# A nanobody on the ATP synthase epsilon subunit

The target was the epsilon subunit of F0F1 ATP synthase from Psychroflexus, or possibly one domain of it. The site lay across several beta strands and adjoining loops, where hydrophobic side chains mingled with acidic ones.

Target sequence: MHLEIVSPEDIILSEEVKSVSVPGMSGEFQILDNHAPVVSVLQKGTIKLDSSVTLPKKSKDKFYEKESKYNFDISGGVIELQDNKVVILID

Starting nanobody: DVQLVESGGGVVQPGGSLRLSCVASGYTVKDYINGWYRQAPGKEREKVAHIGLLGGKLYADSAKGRFTISRDESKNTVYLQMNSLRPEDTAAYYCRALDPSSYRYYWGQGTLVTVSS

All structures and outcomes here were computed, and none was checked by experiment. Residues are numbered sequentially along each chain, not by an antibody scheme. Mutations were always in the nanobody, and each mutant was built on and compared with the reference, the best design up to that point.

## CDR2 and CDR1 against the strands

L to N at position 54, together with K to N at position 57, was predicted to impair binding severely. The nanobody's L54 had packed against target V39, E80 and Q82 and made a backbone hydrogen bond to E80, whereas K57 only grazed target V78. The mutant had no reliable pose. Losing leucine's packing was the likelier cause, although the two mutations were not separated.

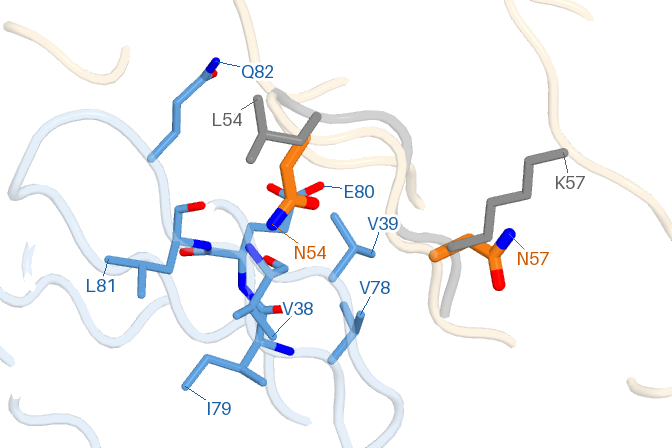
L to N at 54 and K to N at 57, laid onto the reference pose near target V39, V78, E80 and Q82, with old side chains gray, new ones orange and target residues blue. Here and below, any dashes link polar atoms that lie close in one sampled model; only those that persist from model to model count as bonds in the text.

L to N at position 58 was inferior by the score. This CDR2 leucine had rested on target G77, L89, I90 and D91, and without it the model could not place the nanobody with confidence. Asparagine is similar in size but polar, and probably suited this largely nonpolar patch poorly.

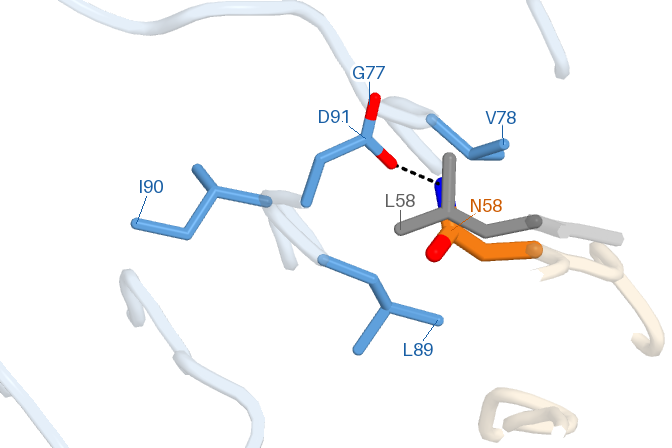
L to N at 58, beside target G77, L89, I90 and D91.

I to G at position 33, in CDR1, was predicted to destabilize the complex greatly. The isoleucine had covered target V6 and L89, and the glycine mutant found no dependable pose. Removing the side chain presumably left a gap over these hydrophobic residues.

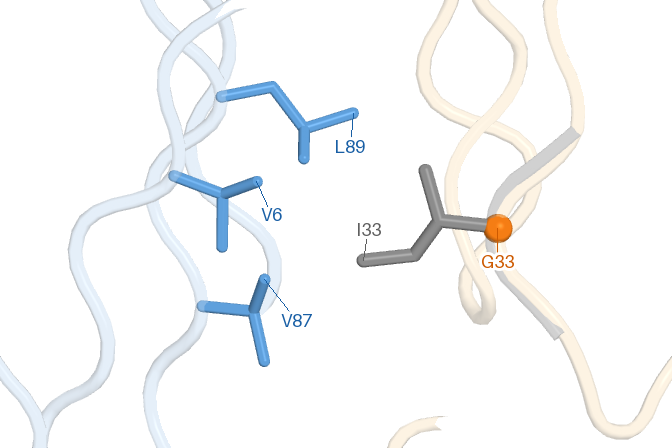
I to G at 33, laid onto the reference pose near target V6 and L89.

A large loss of binding was predicted for L to G at position 58. Nothing remained of the side chain that had spanned target G77, L89, I90 and D91, and the pose was again uncertain. Together with the asparagine result, this suggested that the position needed both bulk and nonpolar character.

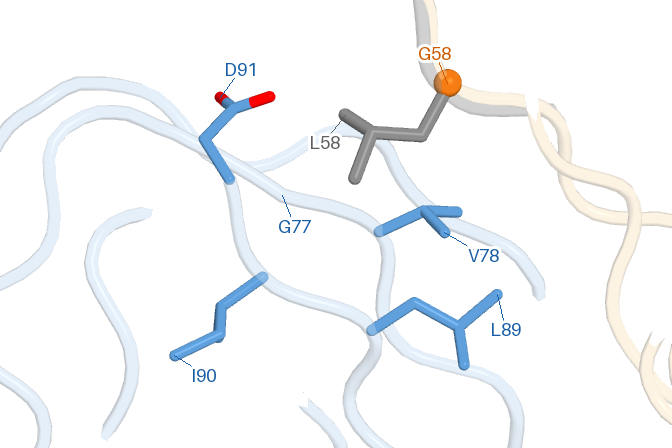
L to G at 58, laid onto the reference pose near target G77, L89, I90 and D91.

## Around target E80 and the P8 loop

G to Y at position 55, with Y to W at position 105, left predicted binding about the same. The nanobody's Y55 kept the glycine's backbone hydrogen bond to target E80, a bond that needs no particular side chain. In CDR3, Y105 had hydrogen-bonded to the backbone of target E9 and D10, while tryptophan packed on D10 instead, perhaps an even trade.

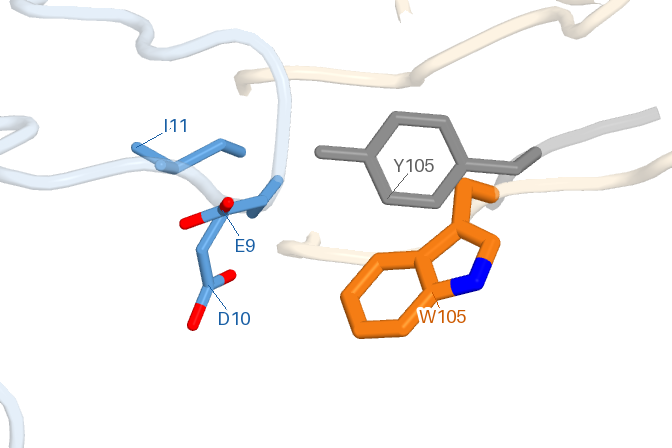
Y to W at 105, beside target E9, D10 and I11.

L to F at position 53, with S to E at position 101, scored level with the reference. Phenylalanine preserved the backbone bond to target E80 and added packing on target V87, with no net gain for the pair. CDR3 position 101 made no lasting contact as either serine or glutamate.

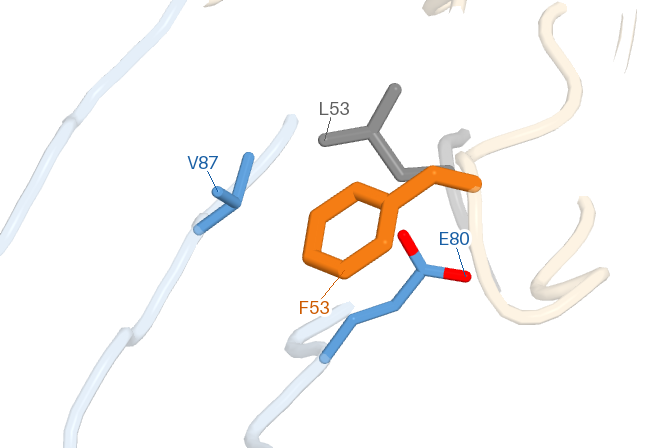
L to F at 53, beside target E80 and V87.

H to I at position 50, with L to T at position 54, was far inferior by the score. The nanobody's H50 had lain against target P8, and L54 against target V39, E80 and Q82. No convincing pose remained. Threonine may have been too short to replace the leucine, but the loss of histidine could also have been responsible.

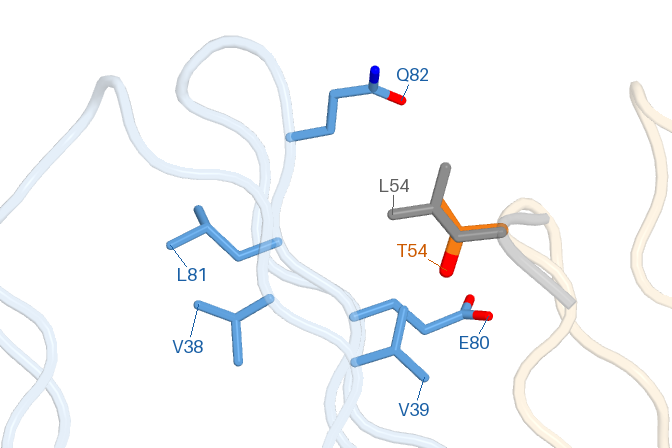
L to T at 54, laid onto the reference pose near target V39, E80 and Q82.

L to N at position 53 made little difference to the predicted stability of the complex. The backbone bond to target E80 survived. Elsewhere, the nanobody's P100 gained packing on target E4, and its Y103 a hydrogen bond to the backbone of target S14. With leucine, phenylalanine and asparagine all tolerated, position 53 appeared to work through its main chain.

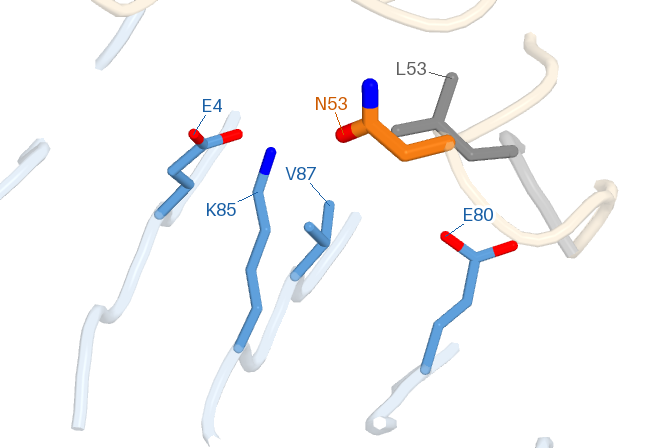
L to N at 53, beside target E4, E80, K85 and V87.

G to Y at position 52 was predicted to impair binding. This CDR2 glycine had only brushed target E80 and L89, and the tyrosine mutant lacked a trustworthy pose. The large, rigid ring may not have fitted the available space. The starting design remained the reference.

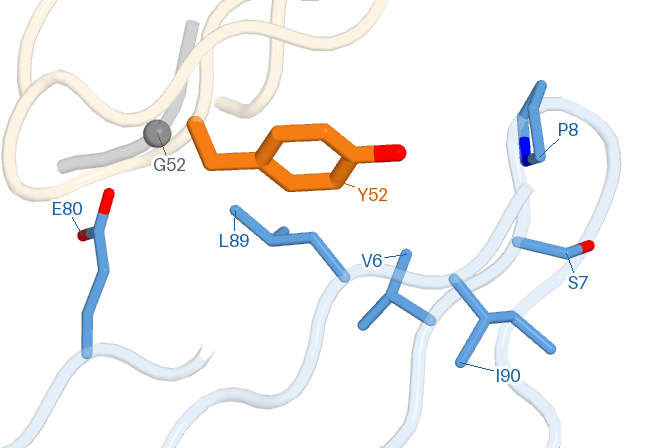
G to Y at 52, beside target V6, P8, E80 and L89.

## CDR3 and the CDR2 turn

Y to K at position 103, in CDR3, was predicted to improve binding greatly, and the mutant became the reference. Tyrosine had packed on target I11 and hydrogen-bonded to target S14, whereas lysine kept only the packing. These contacts did not explain the gain. A positive charge might have suited a site bearing E4, E9 and D10, though no salt bridge from the lysine appeared.

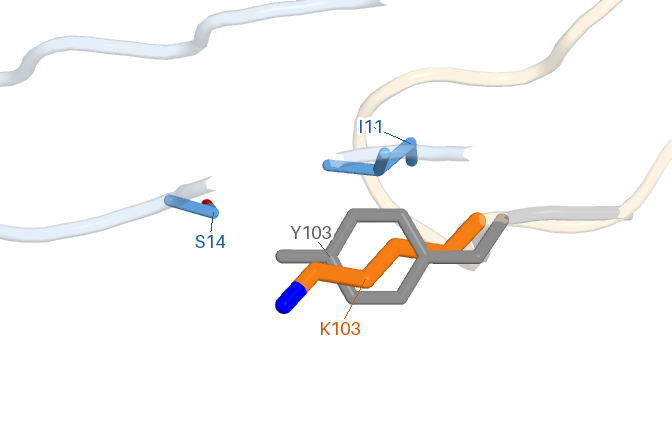
Y to K at 103, beside target I11 and S14.

G to A at position 56 was predicted to destabilize the complex sharply. The glycine had made another of CDR2's backbone bonds to target E80, and one added methyl group left the pose in doubt. Glycine reaches backbone angles that are costly for other residues, so alanine may have strained or crowded the turn in this setting.

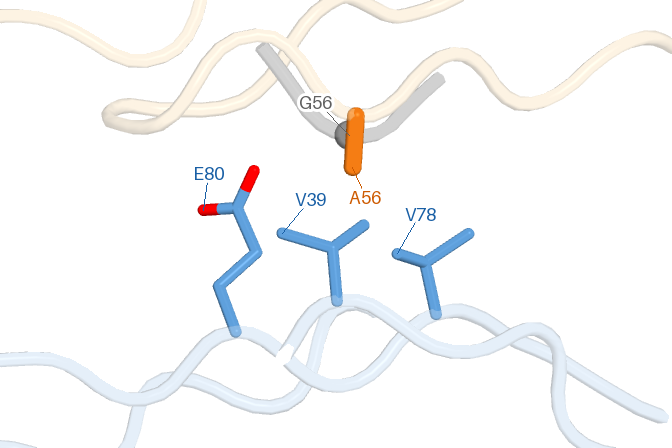
G to A at 56, beside target V39, V78 and E80.

G to S at position 55 was neither better nor worse by the score. Like glycine and tyrosine, serine supplied the backbone bond to target E80, suggesting that the side chain mattered little here.

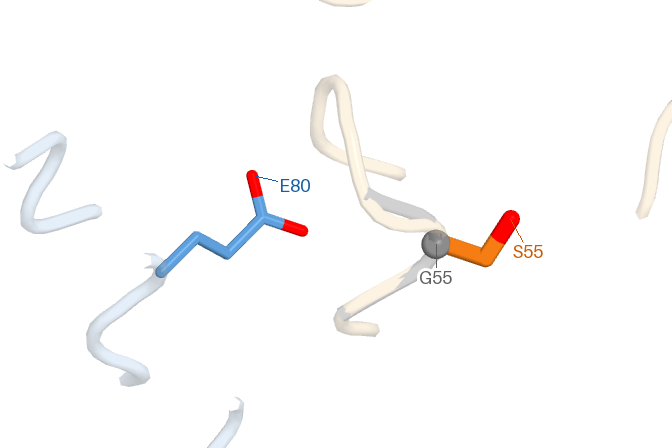
G to S at 55, beside target E80.

For G to N at position 56, predicted binding was badly impaired. The glycine's bond to target E80 gave way to an unsettled pose. Asparagine can often stand in for glycine in turns, so the result hinted that the loop, as then built, had trouble accommodating a side chain here.

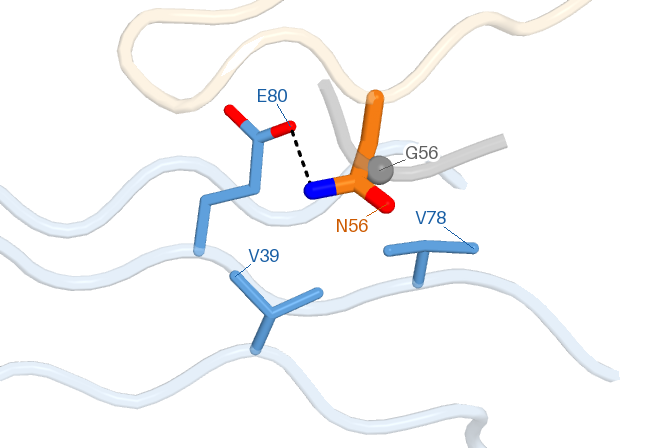
G to N at 56, beside target V39, V78 and E80.

P to L at position 100 was predicted to stabilize the complex and was carried forward alongside K103. The CDR3 proline had scarcely reached target E4, whereas leucine packed against target E4, I11 and V87. Its longer, branched side chain probably buried nonpolar surface that the compact ring had left exposed.

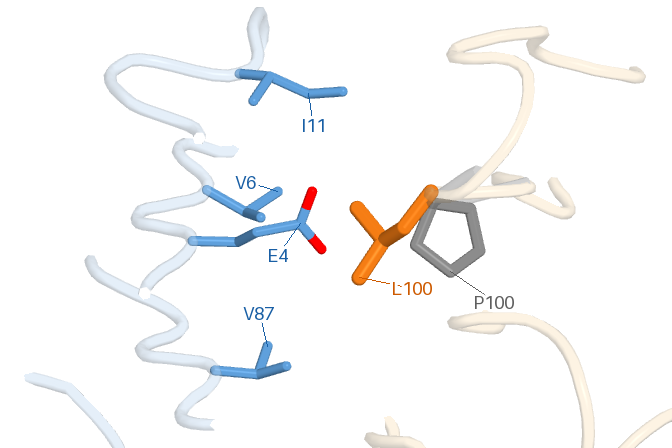
P to L at 100, beside target E4, V6, I11 and V87.

## Packing around target V78, V39 and I11

G to L at position 52, combined with G to A at position 56, was superior by the score, and both mutations entered the reference. Where glycine had hardly made contact, L52 packed on target V78, E80 and L89. The nanobody's A56 kept the backbone bond to E80 and added packing on V78 and E80. Nearby, its H50 gained contact with target L89 as its I33 lost it, and its L58 exchanged target I90 for V78.

Alanine at 56 had fared badly on its own, so its effect evidently depended on context. Leucine, more pliable than tyrosine, may have filled the space at 52 and settled the loop so that the methyl group fitted. It was not tried alone, however, and L100 had also arrived in the meantime.

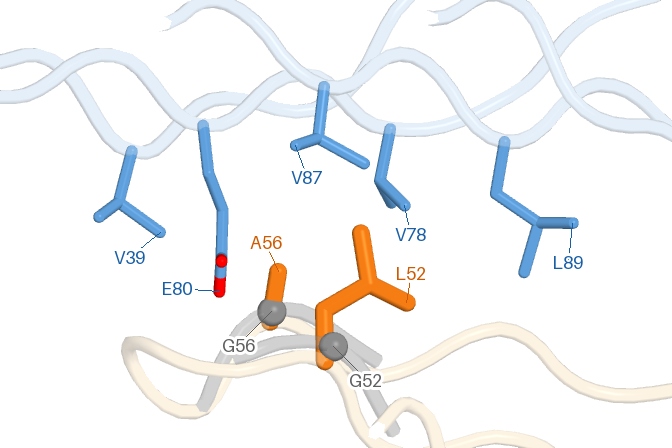
G to L at 52 and G to A at 56, beside target V78, E80 and L89.

L to Y at position 54 was predicted to weaken binding considerably. Tyrosine retained the backbone bond to target E80 and the packing on E80 and Q82, but lost target V39. This single mutation suggested that leucine's fit against V39 was important, in keeping with the paired mutants that carried asparagine or threonine here.

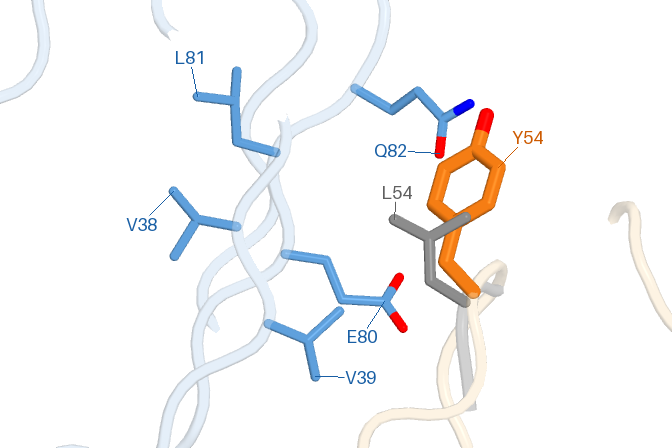
L to Y at 54, beside target V39, E80 and Q82.

L to G at position 52, with K to R at position 103, was predicted to destabilize the complex. Glycine gave up target V78 and only skimmed E80 and L89. The nanobody's I33 returned to target L89 in place of H50, its L58 regained target I90, and its L100 gained packing on target I11. Arginine still packed on I11 but brought its charge close to the target's K58. Lost packing, repulsion or both could have accounted for the decline.

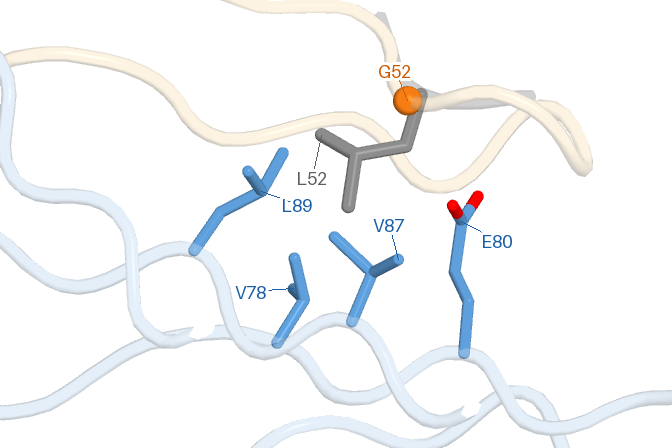
L to G at 52, beside target V78, E80 and L89.

Y to L at position 32, with Y to F at position 105, proved inferior by the score. Neither residue at CDR1 position 32 held a steady contact. The nanobody's Y105 by then only lightly touched target E9, D10 and I11, while phenylalanine packed on D10, and the nanobody's L98 gained target V6. These contacts offered no clear reason for the loss.

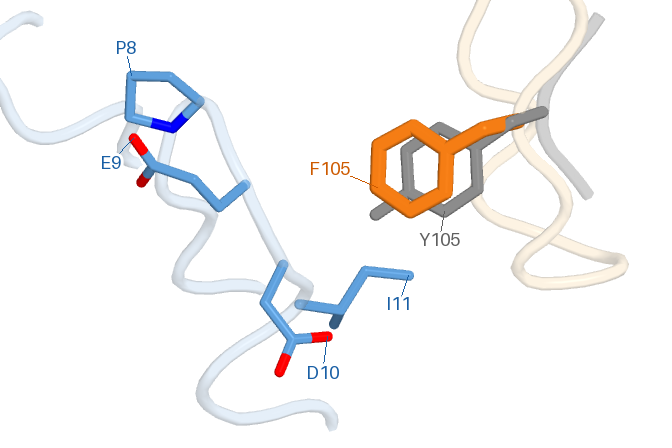
Y to F at 105, beside target E9, D10 and I11.

## The interface as a whole

The best design carried L52, A56, L100 and K103. It was far superior to the start by the score, and its interface was predicted with confidence.

Final nanobody: DVQLVESGGGVVQPGGSLRLSCVASGYTVKDYINGWYRQAPGKEREKVAHILLLGAKLYADSAKGRFTISRDESKNTVYLQMNSLRPEDTAAYYCRALDLSSKRYYWGQGTLVTVSS

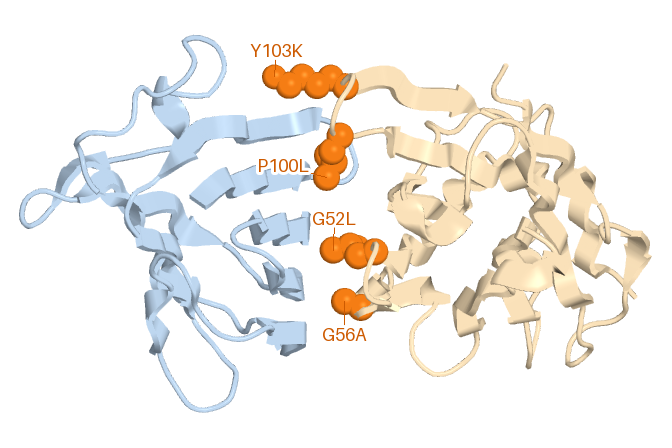
The whole final complex, with the target pale blue, the nanobody pale orange and side chains that differ from the start as orange spheres.

The predictions favored a CDR2 that bonded to target E80 through the backbone of positions 53 to 56, with aliphatic side chains packed around it. Leucine suited position 54 against target V39 and position 58 against target G77, V78 and L89. Leucine at 52 and alanine at 56 were favored as a pair over target V78 and E80, while positions 53 and 55 accepted varied side chains.

In CDR3, the models preferred leucine at 100, over target E4 and V87, and lysine at 103, against target I11. The nanobody's Y37, K47, H50 and R96 held target P8, and K47 formed a salt bridge with target D91. Of these four, only H50 was mutated, and never alone.

The predictions argued against tyrosine at 52 or 54, small or polar residues at 58 and probably 54, and glycine at 33, at least in the starting loop arrangement. They also discouraged adding a side chain at 56 while position 52 remained glycine.